Researcher: The target is an archaeal glutaredoxin: MYNPVTAHDTAMAEIDLYDRPDCPYSKRVRRVLDVLSVDYEETIVPSDKDDRDELESLTGQRGVPVIIDDNHPNGLSGSGDIADYIKTNYE

The starting antibody Fv, with each chain numbered sequentially, is: VH: QVHLEESGGGLVKPGGSLRLSCVASGFTFSSSRMSWIRQAPGKGLEWLSYIRTSGTPTSNADSMKGRFTISRDNARSSLYLQVHSLRVEDTAVYYCARYRSYKGKPTNSLEHWGQGTLVTVSS VL: QSALTQPPSASGTPGQRVTISCSGSSSKFFLQPVHWYQQLPGTAPKLLIYSNDERPSGVPDRFSGSRSGTSASLAISGLRSEDEADYYCAAKNFPSGTGVFGTGTKVTVL

Co-folded model of the target and the binder:
């Protein structure tokens, strides 16, 4: 489906995903992105949350998954909220 | 045929400014992420900046903060790097590069490169 | 800072196998996939290997990449005189879309 703001959304269809391969919540988000063929750049964070200073500086929190796009420059957290957001705003 | 052509280099005094340009052809420029990379004479490669297809740059280029500004004009298939307050250490060949398009999972790899433009900062 | 270390040089005779290591000072550098670039004398770099071990179209299968834990390796089998070049590993900086290049390895064909 093409959203009426598709020109802006398609031009902004670049998602930065911060995740872990061993995180089931992250896997849910990756599956949604893959099924909908949404381009994303994955950055894998350290397994220990105490080592995630850069993620905290960027998003204000240390959990994954988190996405950043032009609509969420400081991040959108929570795999359910992320999945719903992607399904609504991307194809 | 993918082609990237940098221009705008030259000889500049310390404290000066330059605007580097990269004109793209042979692909859909507006759908490609782009970067600038530089290489000082006899030295290795340094990744400078990244810009999304929308024109939103990354905010993480701390060593370049306040001196270099990346931008793009998708209608003209052009990428720019505005460089200010130039220092002798900024002497380098400056390359523009196109990220590899990989469906669903970009890998931050640079598939196509221009031939570079030389910036020489000298009094 | 450049934290991806490569040997400054490697050499071989035609037909030999040459390997180039890429080591990070911490395991952080190898959370992300590793890429390799070839820079022939006087030319721009060229993507040689991406995502640890994938070859772009046009790169011969005598070039191969691998990764194990905190180390990555590029292998050139059947070394040829045209392989004389500088080789760079690269990995993404956390958390940006940019990356860091390794220190570079000059390969000489004897």
């Amino acid at each position: 489906m093409y959203n009426p703001v598709t020109a802006h959304d398609t031009a902004m269809a670049e998602i930065d995903l911060y995740d872990r391969p061993d995180c089931p919540y992250s896997k849910r988000v990756r599956r949604v992105l893959d099924v909908l063929s949404v381009d994303y750049e994955e950055t894998i964070v350290p397994s220990d949350k105490d080592d995630r200073d850069e993620l905290e500086s960027l998003t204000g929190q240390r959990g994954v998954p988190v996405i950043i796009d032009d609509n969420h420059p400081n991040g959108l957290s929570g795999s359910g909220d992320i999945a719903d957001y992607i399904k609504t705003n991307y194809e | 045929q993918v082609h990237l052509e940098e221009s705008g280099g030259g000889l500049v005094k310390p404290g000066g400014s330059l605007r580097l340009s990269c004109v793209a052809s042979g692909f859909t420029f507006s759908s490609s992420r782009m970067s600038w990379i530089r290489q000082a004479p006899g030295k290795g490669l340094e990744w400078l900046s990244y810009i999304r297809t929308s024109g939103t740059p990354t905010s993480n280029a701390d060593s370049m903060k306040g001196r270099f500004t990346i931008s793009r004009d998708n209608a003209r298939s052009s990428l720019y790097l505005q460089v200010h307050s130039l220092r002798v250490e900024d002497t380098a060949v400056y390359y523009c590069a196109r990220y590899r398009s990989y469906k669903g999972k970009p890998t931050n790899s640079l598939e196509h490169w221009g031939q570079g433009t030389l910036v020489t900062v000298s009094s | 800072q450049s934290a991806l270390t490569q040997p400054p040089s490697a050499s071989g005779t035609p037909g030999q196998r040459v390997t180039i290591s890429c080591s990070g000072s911490s395991s952080k550098f190898f959370l992300q996939p590793v890429h390799w670039y070839q820079q022939l004398p006087g030319t721009a770099p060229k993507l040689l290997i991406y995502s640890n071990d994938e070859r772009p179209s046009g790169v011969p299968d005598r070039f191969s990449g691998s990764r194990s834990g905190t180390s990555a390796s590029l292998a050139i089998s059947g070394l040829r005189s045209e392989d004389e070049a500088d080789y760079y590993c690269a990995a993404k900086n956390f958390p940006s879309g940019t990356g860091v290049f390794g220190t570079g390895t000059k390969v000489t064909v004897l």

Modeller: All structures and effects here come from computational prediction of the interface, and none is experimentally confirmed.

Researcher: What does VH K103Y+N108Y with VL F94M do?

Modeller: It is predicted to be strongly deleterious, so the starting design remains the running best. Originally, VL Phe94 rests against target Tyr18, Thr43, Val45, Glu54 and Leu55, while VH Lys103 and Asn108 graze target Asp39 and Glu41, respectively. The mutant cannot be placed reliably, so contacts cannot tell us which mutation is responsible.

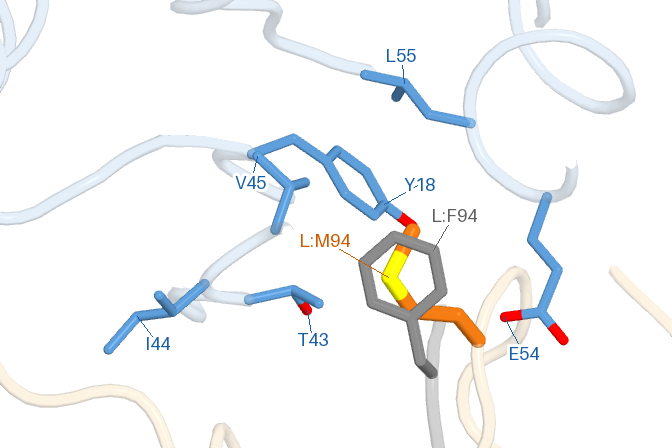
VL F94M, with the old side chain gray, the new one orange, and target residues including Tyr18, Val45 and Leu55 blue. These views use one predicted model apiece and draw its polar contacts as dashes; the text counts only contacts that most of the models share.

Researcher: What about VH R33S+S54R+G104E?

Modeller: That is computed to be unfavorable. VH Arg54 forms a salt bridge with target Asp70, but VH Ser33 gives up the bridges to target Glu14 and Glu41, and VH Glu104 loses glycine's backbone hydrogen bond to target Tyr40. These losses may outweigh the gain, though no mutation is isolated.

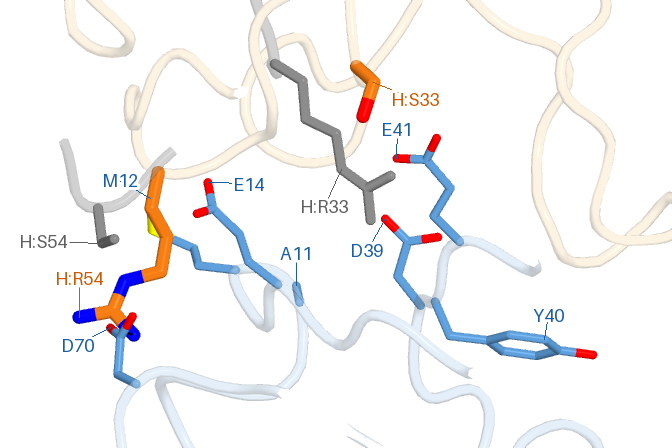
VH S54R+R33S near target Met12, Glu14, Glu41 and Asp70.

Researcher: And VH T53L+K105N with VL K92H?

Modeller: It is expected to reduce affinity sharply. In the running best, VH Thr53 hydrogen-bonds to target Glu14, VH Lys105 lies against target Tyr40, and VL Lys92 engages target Glu41 and Thr43. Removing lysines from an acidic interface could be costly, but the mutant's structure is too uncertain to say.

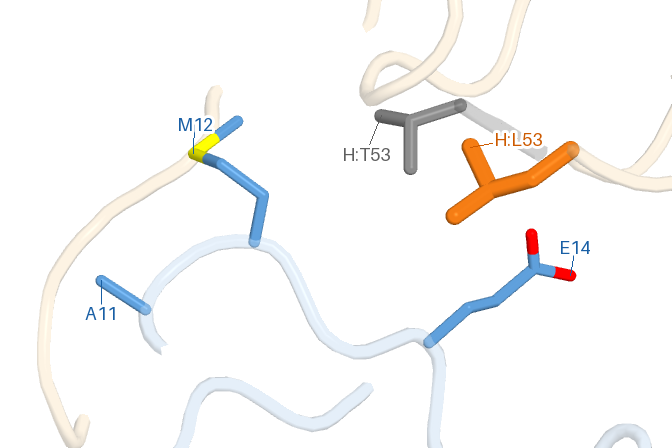
VH T53L near target Ala11, Met12 and Glu14.

Researcher: How does VH P106K fare?

Modeller: It is predicted to be beneficial and becomes the running best. Proline simply sits against target Tyr40 and Glu41. Lysine makes a salt bridge with target Asp39 and a backbone-to-backbone hydrogen bond with Tyr40. Both its charge and its backbone NH, which proline lacks, plausibly suit this strand.

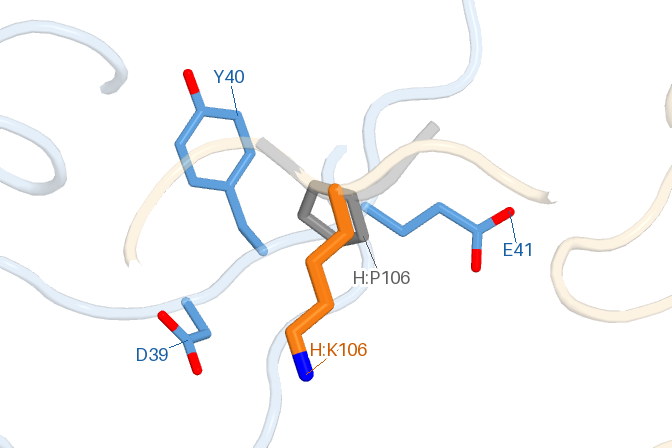
VH P106K beside target Asp39, Tyr40 and Glu41.

Researcher: What comes of VH S31Y+Y50H with VL S96V?

Modeller: It is predicted to be neutral and is not kept. VH Tyr31 gains contact with target Met12, while VH His50 loses a faint contact with target Asp16. VL Val96 forfeits serine's hydrogen bonds to target Tyr18 and Thr43. Gains and losses may cancel.

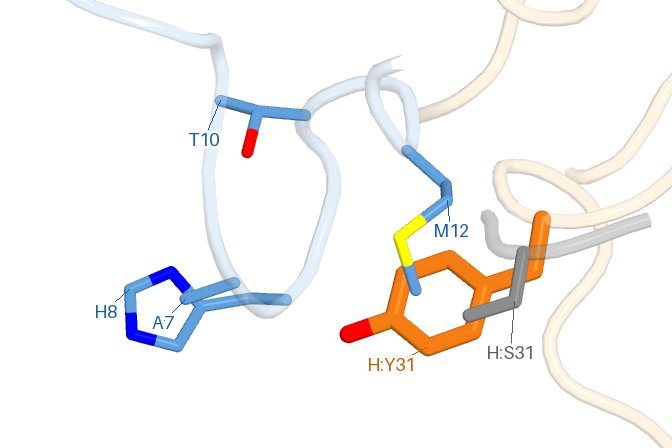
VH S31Y near target His8 and Met12.

Researcher: And VH S54Y+Y102P with VL P95T?

Modeller: By the score it is about level with the running best, which stays. VH Tyr54 trades a hydrogen bond to target Asp70 for packing against Ala11 and Met12, perhaps an even exchange. The other mutated positions have little contact before or after.

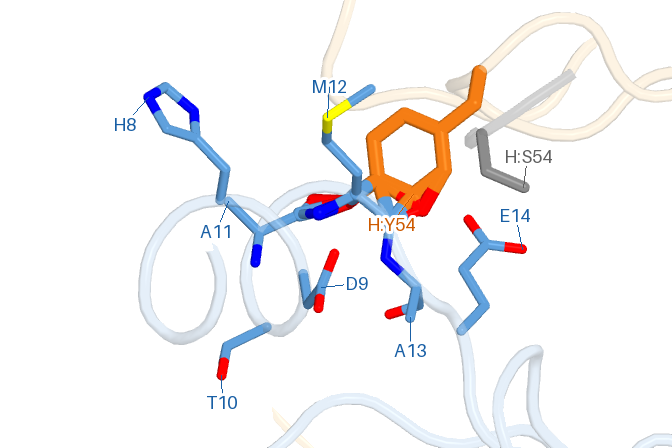
VH S54Y near target Ala11 and Met12.

Researcher: What does VH T53L do alone?

Modeller: It is computed to be favorable and is carried forward. Leucine loses threonine's side-chain hydrogen bond to target Glu14 but keeps the backbone one and packs against that residue, while VH Arg52 gains a salt bridge to it. The earlier setback with T53L therefore probably arises from its companion mutations or the combination.

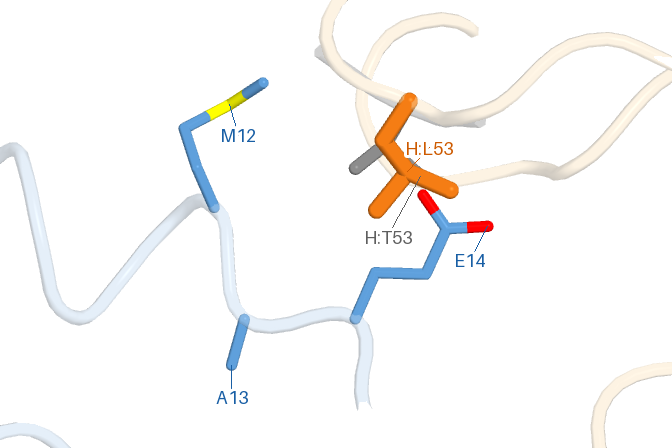
VH T53L beside target Met12, Ala13 and Glu14.

Researcher: And VL F94M alone?

Modeller: The predicted effect is neutral, and phenylalanine stays. Methionine still reaches target Tyr18, Thr43 and Glu54, though not Val45 or Leu55. A flexible hydrophobic side chain apparently suffices, which points to the VH tyrosines or the combination as the first mutant's problem.

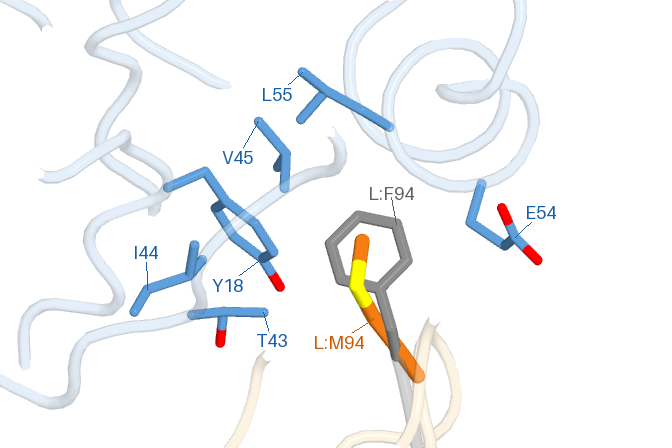
VL F94M among target Tyr18, Thr43, Val45, Glu54 and Leu55.

Researcher: What happens with VH L53W?

Modeller: It is far inferior by the score. Tryptophan contacts target Ala13 and Glu14 but loses the backbone hydrogen bond to Glu14. VH Arg52 also loses its bridge to that glutamate, and VH Ser54 its bond to target Asp70. The large ring seems to disturb the whole loop's fit.

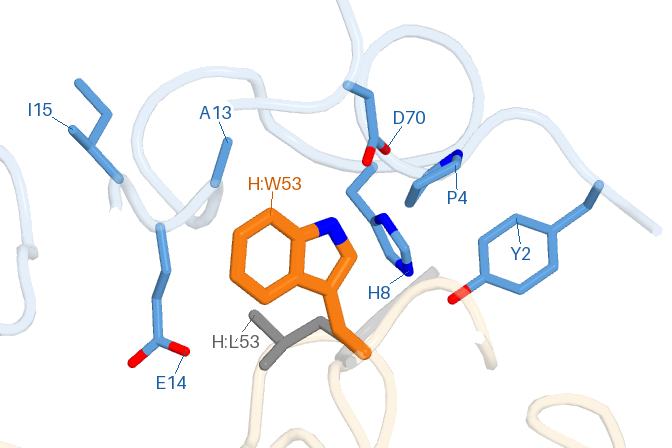
VH L53W near target Ala13, Glu14 and Asp70.

Researcher: How about VL L31S?

Modeller: That is expected to reduce affinity. Leucine covers target Ile44, Val45 and Pro46, whereas serine reaches only Ile44, and VL Gln32 stops packing against target Thr43. A small polar residue probably covers this hydrophobic patch poorly.

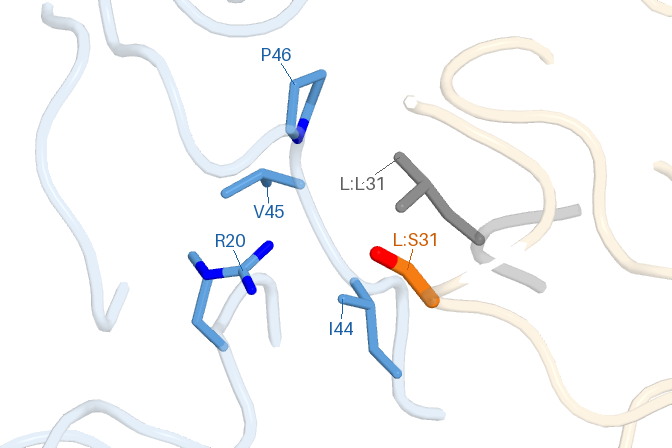
VL L31S beside target Ile44, Val45 and Pro46.

Researcher: And VL P95I?

Modeller: It is predicted to be neutral and is left out. Contact shifts from target Leu58 to Glu54, apparently with no net benefit.

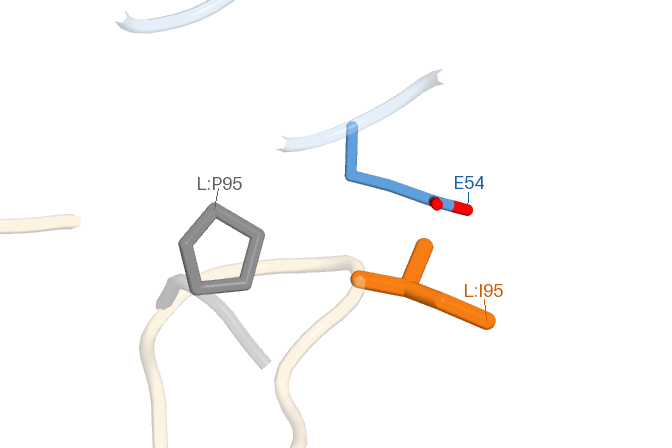
VL P95I near target Glu54, with the old binder superimposed on the new pose.

Researcher: What about VH K106W+N108T with VL L31Y?

Modeller: This mutant is predicted to be deleterious. VH Trp106 keeps the backbone bond to target Tyr40 but replaces the Asp39 salt bridge with a hydrogen bond. VH Thr108 gains a hydrogen bond to target Glu41, while VL Tyr31 loses target Val45. Elsewhere, VH Arg52 loses its polar contacts with target Glu14. No single mutation can be blamed.

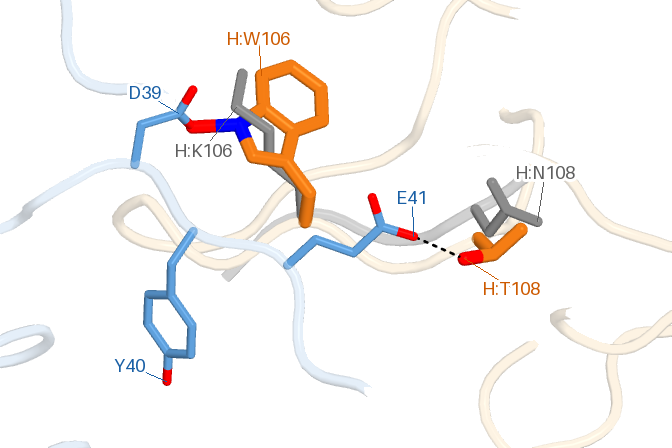
VH K106W+N108T beside target Asp39, Tyr40 and Glu41.

Researcher: How does VH Y99R+G104N with VL P95V fare?

Modeller: It is superior by the score, and all three mutations enter the running best. VH Arg99 forms a salt bridge with target Glu41, where tyrosine has no lasting contact. VH Asn104 retains glycine's backbone bond to target Tyr40 and, while losing the one to Asp39, adds hydrogen bonds to Asp34 and the backbones of Leu33 and Val38. VL Val95 shifts from target Leu58 to Glu54, as the neutral isoleucine does. That suggests the VH mutations matter more, though neither is isolated.

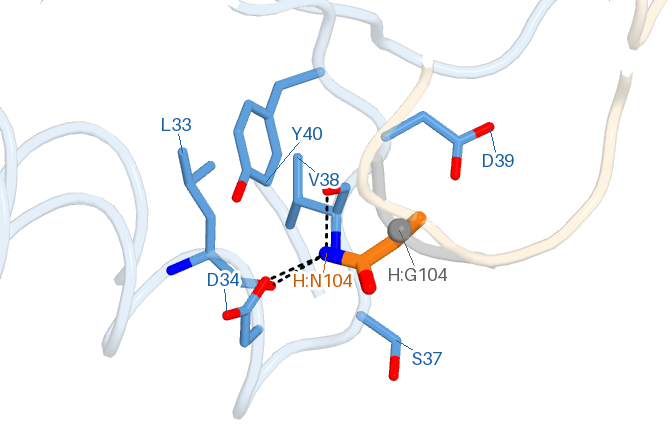
VH G104N near target Leu33, Asp34, Val38 and Tyr40.

Researcher: And VH K106W with VL L31Y+G97L?

Modeller: Affinity is expected to stay about the same, and the running best is unchanged. VH Trp106 again loses the bridge to target Asp39, and VL Tyr31 keeps only target Pro46. VL Leu97 adds contact with target Asp16, which might compensate, although the background also differs from that of the earlier Trp106 mutant.

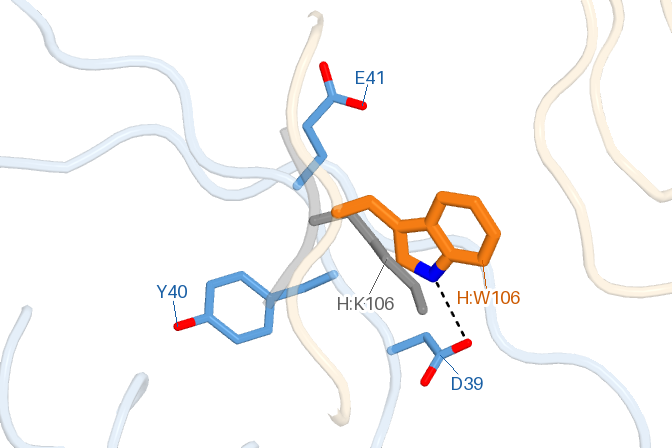
VH K106W beside target Asp39, Tyr40 and Glu41.

Researcher: What does VL G97L do alone?

Modeller: It is computed to be neutral and is not adopted. Glycine has no persistent contact, and leucine only brushes target Asp16, Tyr18, Glu41 and Thr43, probably too lightly to matter.

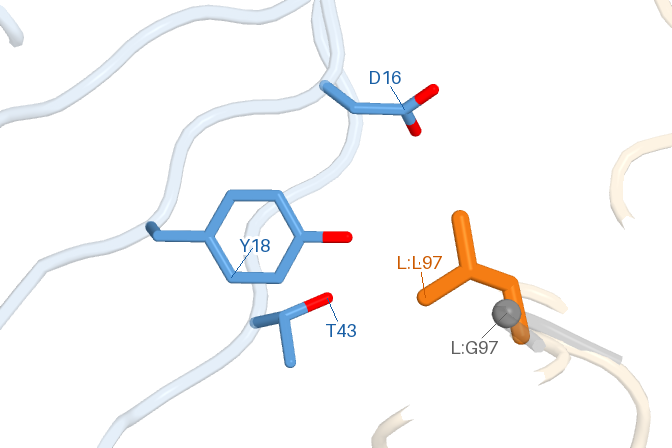
VL G97L near target Asp16, Tyr18 and Thr43.

Researcher: Which design is best overall?

Modeller: The one with VH T53L+Y99R+G104N+P106K and VL P95V. It is far superior to the start by the score, with a confidently predicted interface. Its sequence is: VH: QVHLEESGGGLVKPGGSLRLSCVASGFTFSSSRMSWIRQAPGKGLEWLSYIRLSGTPTSNADSMKGRFTISRDNARSSLYLQVHSLRVEDTAVYYCARRRSYKNKKTNSLEHWGQGTLVTVSS VL: QSALTQPPSASGTPGQRVTISCSGSSSKFFLQPVHWYQQLPGTAPKLLIYSNDERPSGVPDRFSGSRSGTSASLAISGLRSEDEADYYCAAKNFVSGTGVFGTGTKVTVL

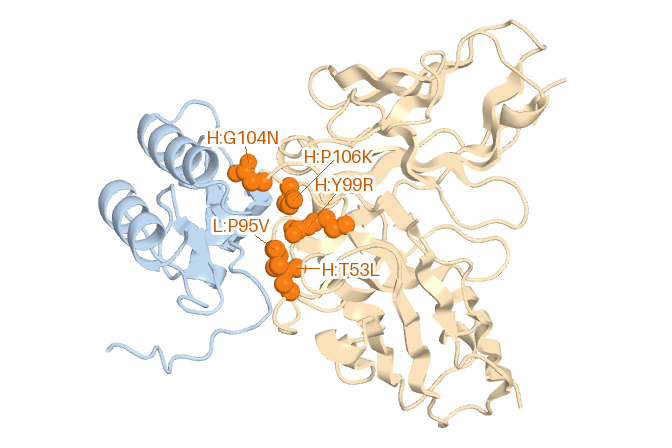
The whole final complex, with the target pale blue, the binder pale orange, and side chains that differ from the start as orange spheres.

Researcher: What does this target want from a binder?

Modeller: The predictions favor positive side chains facing its acidic surface. VH Arg33 and Arg52 engage target Glu14 and Asp16; VH Arg33, VH Arg99 and VL Lys92 converge on target Glu41; and VH Lys105 and Lys106 pair with target Glu42 and Asp39, respectively. They also favor backbone hydrogen bonds from VH 104 and 106 to target Tyr40, with asparagine at VH 104 reaching the nearby helix.

Hydrophobic residues need a suitable size: leucine at VH 53, leucine at VL 31 over target Ile44 to Pro46, and phenylalanine or methionine at VL 94. VL 95 and 97 appear tolerant. The predictions argue against tryptophan at VH 53, serine at VL 31 and proline at VH 106. Less certainly, since the evidence comes from combined mutations, they also disfavor removing the interface's positive charges or placing glutamate at VH 104.